# Side-chain complementarity between a nanobody and a dirigent protein

An exposed β-sheet poses an awkward chemical problem: a binder must cover its nonpolar side chains without stranding the charges and backbone groups at its edges. The target here, a dirigent protein from metagenomes (possibly a single domain), presented such a surface, bordered by loops.

Target sequence: MYLDNDLLLSDEQDIGAGGGTAVSTNTIDLTAARKIWHGRSIFLVFIIDETFLTSTSINFQVVTDTVEGLGSPTIQLETGAITIGSLTAGRIPIVLPLGSAIGTTERYMGARYVEAGSSSTAGKITAFVALDYTSNMVS

Starting nanobody: QVQLQESGGGLVQAGGSLRLSCVASGRTSSLNLVVWFRQAPGKERKFVAAIDPLLELYAESVKGRFTISRDNAKNTVHLQMNSLKPEDTAVYYCHSIELRLQLYYWGKGTQVTVSS

A model of the two together, with the target as the first chain:
Amino acid sequence: MYLDNDLLLSDEQDIGAGGGTAVSTNTIDLTAARKIWHGRSIFLVFIIDETFLTSTSINFQVVTDTVEGLGSPTIQLETGAITIGSLTAGRIPIVLPLGSAIGTTERYMGARYVEAGSSSTAGKITAFVALDYTSNMVS
Amino acid sequence: QVQLQESGGGLVQAGGSLRLSCVASGRTSSLNLVVWFRQAPGKERKFVAAIDPLLELYAESVKGRFTISRDNAKNTVHLQMNSLKPEDTAVYYCHSIELRLQLYYWGKGTQVTVSS
Repeated sequence: MYLDNDLLLSDEQDIGAGGGTAVSTNTIDLTAARKIWHGRSIFLVFIIDETFLTSTSINFQVVTDTVEGLGSPTIQLETGAITIGSLTAGRIPIVLPLGSAIGTTERYMGARYVEAGSSSTAGKITAFVALDYTSNMVS
Repeated sequence: QVQLQESGGGLVQAGGSLRLSCVASGRTSSLNLVVWFRQAPGKERKFVAAIDPLLELYAESVKGRFTISRDNAKNTVHLQMNSLKPEDTAVYYCHSIELRLQLYYWGKGTQVTVSS
């Protein structure tokens, strides 16, 4: 079964217009997603759509919250600061495994992008959940 | 190691169609997450579409015109591009990610040119 918009957190989201910290424009409702994801390895993928400028680094986080707006989210997983010089359009995507985030009781999951230094003047991110292929041992 | 080869690019008039293919060969038995990117002249490389076992994702600029699909038996991913516009002119790259092993593979790209 294919779930289009349920897996997309950021769609060319302009982080460079934000003021230091931004949450993904979309969230994933874990009450629905867990029913589909069970038994699979789940990953969050971040694609750099526009090279980041001006800030020093970005920390890419997987966050959860009881409210959809991600107002006071809990950090489930994070990259730590990735130097801005590494955040170029067309670089290899940044991949985080979601195991611990799946274990939360909070309903909504999203991404959060935390800048260090001056605020970015450019930078866009596409972020989505991907499933790993595993050899099925149903046998 | 895994090698990726894109094919299917070329010159086409606006409104036409092309079908790109990305074929994997080497030791890996299957493609996992495949992402198509494109790079227009003078622009940065941009996301186009992605596919994994449960996901078909499209950039807004190509939704409804492009369709990504997978043939696991041939380790091949296709990008069907319909209703092509001059703005679709770019080098198209496939990128394969083995998520569990964190292995990353790129193709060399295939040129798509859409004339008015």

Numbering is sequential along each chain, with no antibody scheme applied. Every effect reported rests on a predicted interface; neither structures nor outcomes were measured.

Initially, the nanobody's CDR1 and CDR2 lay against the target's F128–Y133 segment, CDR3 covered target F43, I92, P93 and V95, and framework F37 and F47 met target I47. Each variant was made from, and compared with, the best design so far, termed the baseline.

## D52->Y

The CDR2 mutation D52->Y left the predicted stability of the complex about unchanged. Like aspartate, tyrosine contacted target A130 and L131 and hydrogen-bonded to the L131 backbone, suggesting that the charge was dispensable. It was not retained.

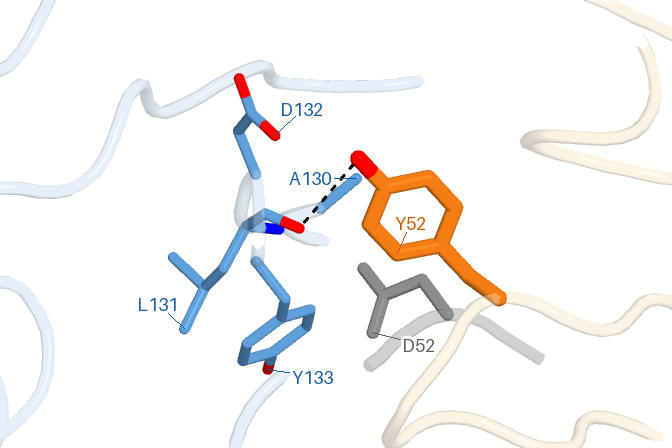
D52->Y beside target A130, L131, D132 and Y133, with the old side chain in gray, the new in orange and target residues in blue. In every panel, a dashed line is a polar contact in that particular model; only those that persist from model to model count as bonds in the text.

## L99->W

L99->W, in CDR3, probably meant a large loss in affinity. Leucine had rested on target F43, V95 and A130, whereas the variant could not be placed reliably. The indole may have been too bulky for this nonpolar patch.

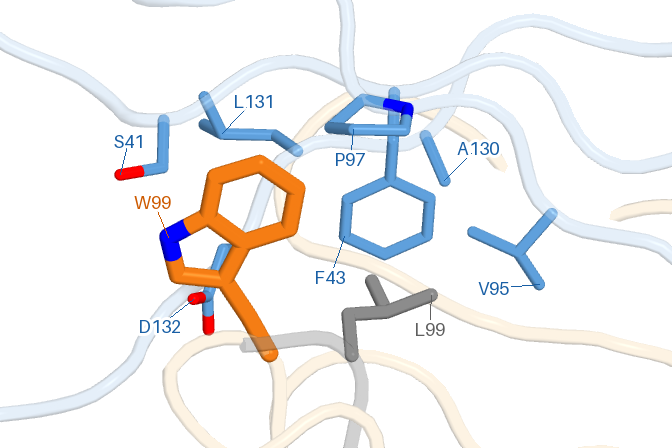
L99->W with target F43, V95, P97 and A130.

## A50->P/Y104->R

Swapped into the baseline, A50->P/Y104->R impaired predicted binding. A50 in CDR2 had grazed target F128, and Y104 in CDR3 had lain against target I92. No dependable pose emerged. Proline could have distorted the backbone, or arginine suited its nonpolar neighbour poorly; the two were not separated.

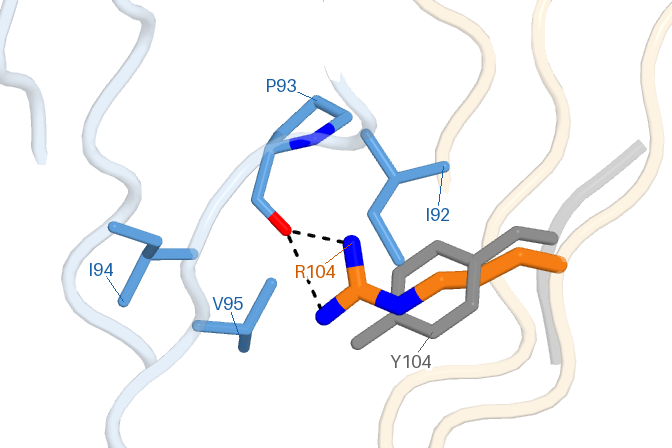
Y104->R with target I92, P93, I94 and V95.

## L99->E/Y104->W

With L99->E/Y104->W, affinity was expected to fall sharply. The pair put a charge at the CDR3 position facing target F43, V95 and A130, and a larger ring at the one facing target I92. The binding mode became uncertain, and this variant alone could not apportion the loss.

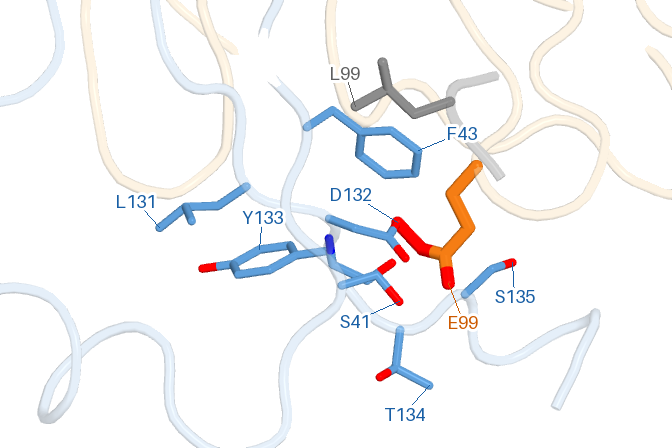
L99->E with target S41, F43, L131 and D132.

## V35->R

Modelling suggested that, upon V35->R, the binder lost much of its affinity. This CDR1 valine had only brushed target I47, yet the variant had no well-defined pose. A long, charged side chain may have found neither room nor a partner there.

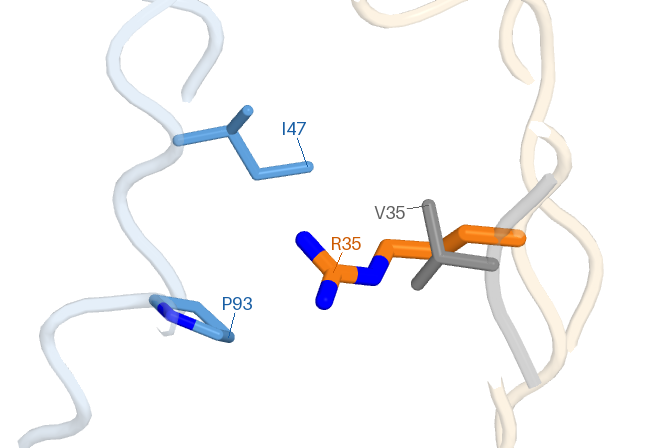
V35->R with target I47 and P93.

## L99->E

On its own, L99->E was predicted to destabilize the complex severely, again leaving the pose unresolved. Glutamate thus sufficed for a large loss without Y104->W. Stripping water from a carboxylate to set it against target F43, V95 and A130 was plausibly too costly.

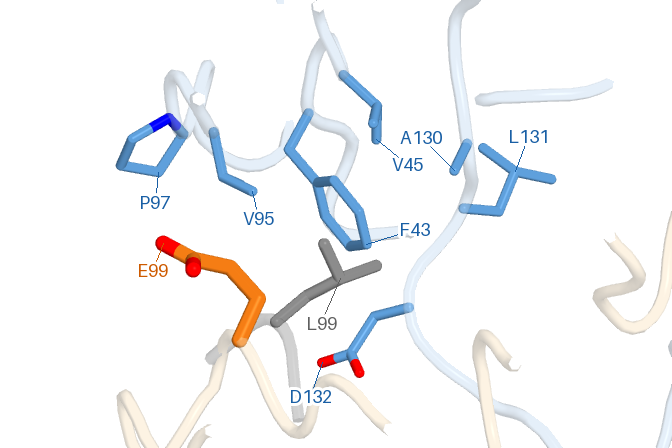
L99->E with target F43, V45, V95 and A130.

## L33->T/D52->M

The likely result of L33->T/D52->M was a loss in affinity. L33 in CDR1 had covered target V45, F128 and A130, while D52 had hydrogen-bonded to the target's L131 backbone. The variant gave no trustworthy pose. Threonine offers less nonpolar surface and methionine is a poor hydrogen-bond partner, so either could have contributed.

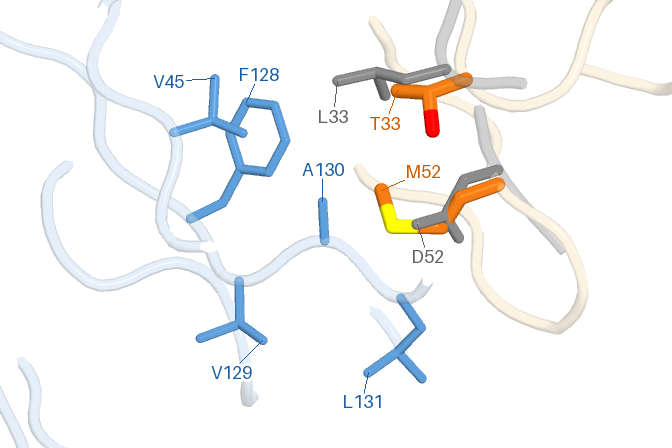
L33->T/D52->M with target V45, F128, A130 and L131.

## N32->Q

Introducing N32->Q into CDR1 did not appreciably alter predicted binding. The longer amide stayed against target Y133 but gave up asparagine's hydrogen bond and packing with target D132, which evidently counted for little. The starting design remained the baseline.

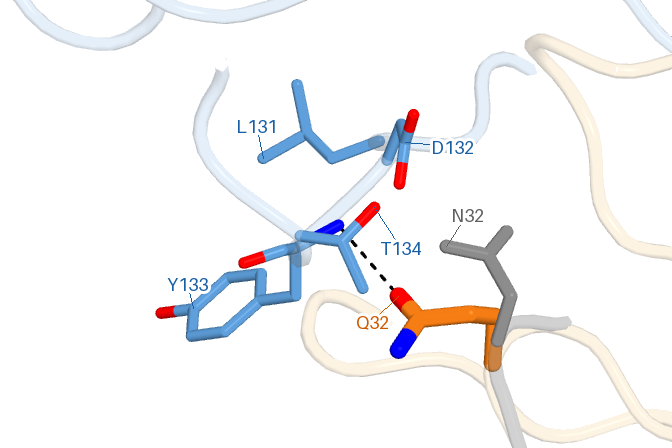
N32->Q with target L131, D132, Y133 and T134.

## Y104->H

With Y104->H, affinity was expected to rise greatly. Tyrosine had contacted target I92, whereas histidine reached both I92 and P93. The smaller ring may have seated more closely against this loop, although the added contact hardly explained so large an effect. The variant became the baseline.

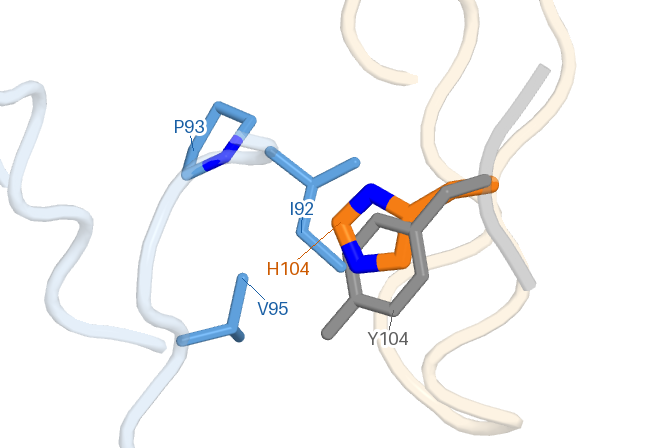
Y104->H with target I92, P93 and V95.

## S30->I/P53->I

Modelling indicated that the binder gained affinity upon S30->I/P53->I. Position 30 in CDR1 made no persistent target contact before or after. In CDR2, proline had touched target Y133, and isoleucine extended this to L131. Greater nonpolar coverage was a plausible cause, but neither mutation was tested alone. Both were carried forward.

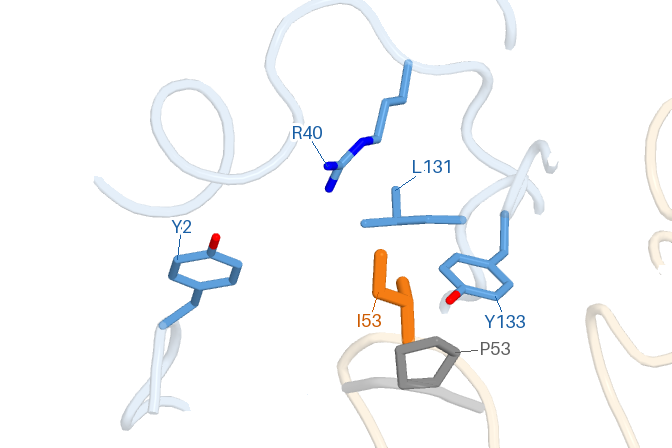
P53->I with target Y2, R40, L131 and Y133.

## L55->F/I97->L

L55->F/I97->L destabilized the modelled complex. In CDR2, phenylalanine kept leucine's contact with target L7 and exchanged F128 for Y2, I36 and L131. In CDR3, residue 97 left target P93 and only skimmed V95, while binder L57 lost target L8. The new aromatic contacts apparently did not offset these losses, though neither mutation could be singled out.

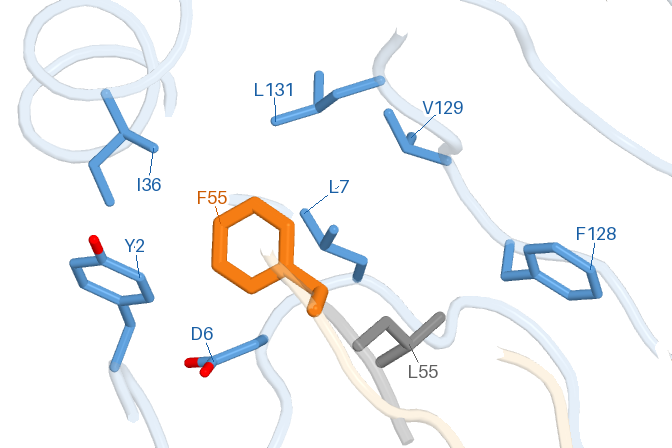
L55->F with target Y2, L7, I36, F128 and L131.

## I97->F

I97->F probably brought a large loss in affinity. The ring lay on target V95 instead of P93, and binder Q102 lost its own contact with V95. Since leucine had also left P93, isoleucine's compact, β-branched shape may have been what fitted there.

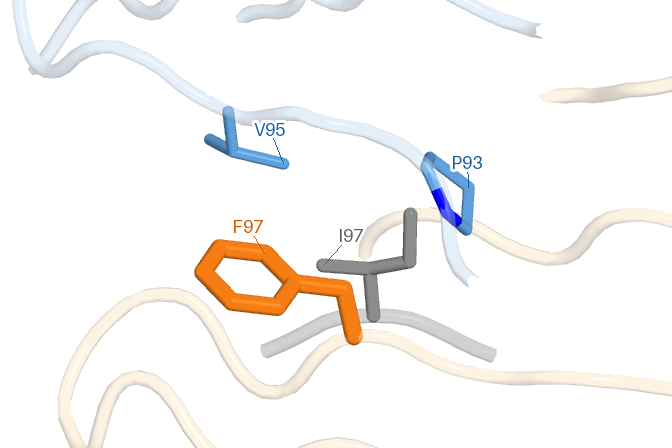
I97->F with target P93 and V95.

## D52->W

Placed in the baseline, D52->W made no real difference to predicted binding. Tryptophan kept the hydrogen bond to the target's L131 backbone and traded packing on A130 for Y133, with mixed gains and losses elsewhere. As with tyrosine, bulk seemed tolerated but unrewarded, and aspartate was kept.

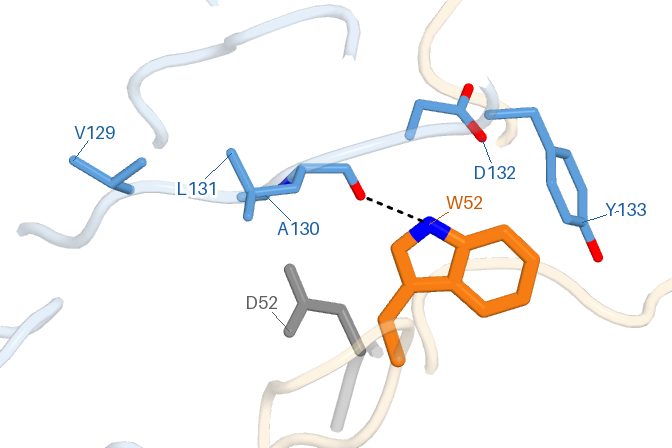
D52->W with target A130, L131, D132 and Y133.

## L57->Y

With L57->Y in CDR2, affinity was expected to increase. Tyrosine preserved leucine's contacts with target L8 and F128, and additionally packed against V129 and hydrogen-bonded to its backbone. A nonpolar ring with a polar tip appeared well suited to this strand.

The pose also shifted, so the gain may not have been purely local. Binder K46 formed a salt bridge with target E12, and binder N32 and F47 gained hydrogen bonds to target D132 and D49, respectively. Meanwhile, binder L33 left target V45, and binder F37 and R45 lost interactions with target G90. This variant became the baseline.

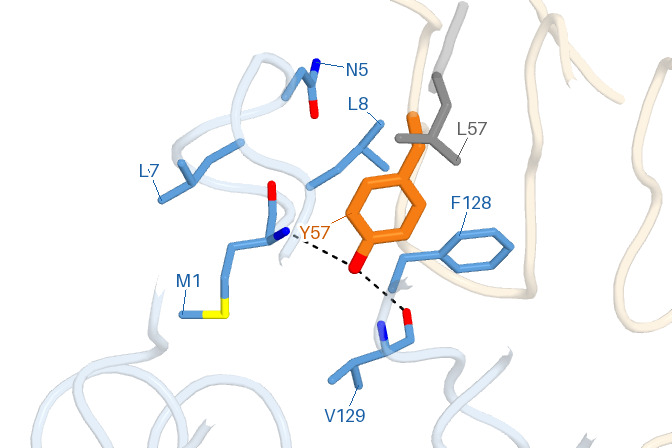
L57->Y with target L7, L8, F128 and V129.

## L55->I/H95->L

Modelling suggested that the binder lost affinity upon L55->I/H95->L. Residue 55 still met target L131, and residue 95 in CDR3 still met target P93, but binder H104 lost its contact with P93. That indirect change may have mattered; the mutated residues' own contacts offered no explanation.

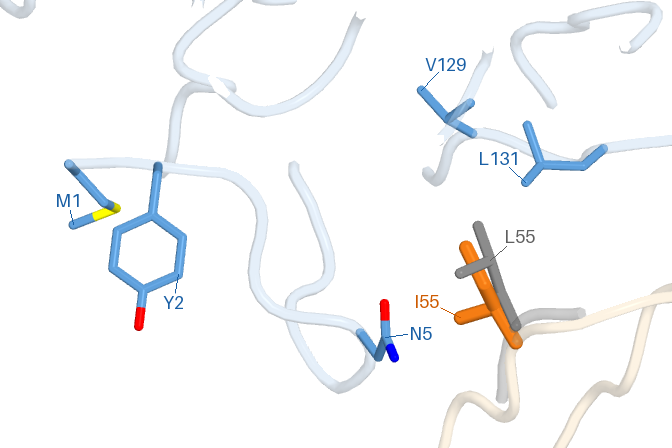
L55->I with target Y2, V129 and L131.

## L99->M

L99->M left the modelled complex about as stable as the baseline. Methionine kept leucine's contacts with target F43 and A130 and added V95 and D132, while binder L33 lost target F128. Given the tryptophan and glutamate results, the patch appeared to accept a medium-sized aliphatic side chain. Leucine was retained.

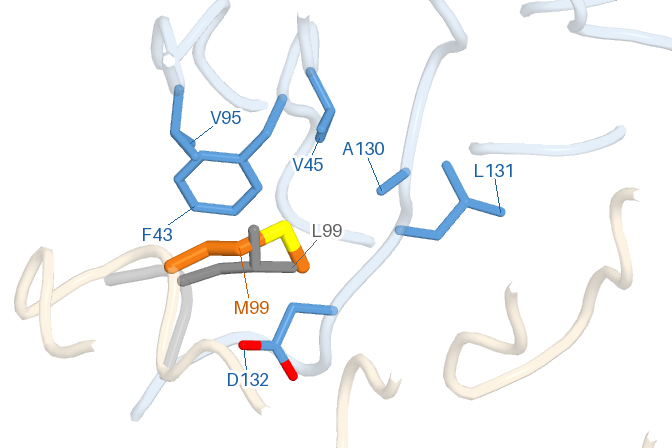
L99->M with target F43, V95, A130 and D132.

## The final design

The best design carried S30->I/P53->I/L57->Y/Y104->H. It was predicted to bind far better than the starting nanobody, with a confidently modelled interface.

Final sequence: QVQLQESGGGLVQAGGSLRLSCVASGRTSILNLVVWFRQAPGKERKFVAAIDILLEYYAESVKGRFTISRDNAKNTVHLQMNSLKPEDTAVYYCHSIELRLQLHYWGKGTQVTVSS

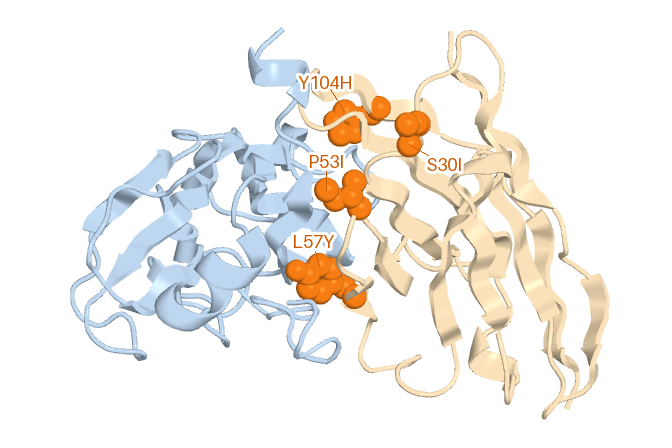
The final complex, with the target in pale blue, the binder in pale orange and side chains differing from the start as orange spheres.

## What the target asks of a binder

Around target I92 and P93, the predictions favored compact side chains: histidine at binder position 104, the largest gain, and isoleucine at 97, with H95 alongside. Over target F43 and A130, they favored leucine or methionine at binder position 99.

Along the target's F128–Y133 segment, they favored nonpolar coverage combined with hydrogen bonds to the backbone. Binder Y57 supplied both, and position 52 kept its bond as aspartate, tyrosine or tryptophan. Binder L33, I53 and L55 provided further packing, although they were varied only in pairs with other mutations. Framework F37 and F47 covered target I47, and binder K46 and R100 paired with target E12 and D132; none of these was varied.

The predictions disfavored tryptophan or glutamate at binder position 99, arginine at 35 and phenylalanine at 97. Overall, they favored a close fit over added bulk, with charges kept away from the nonpolar face of the sheet.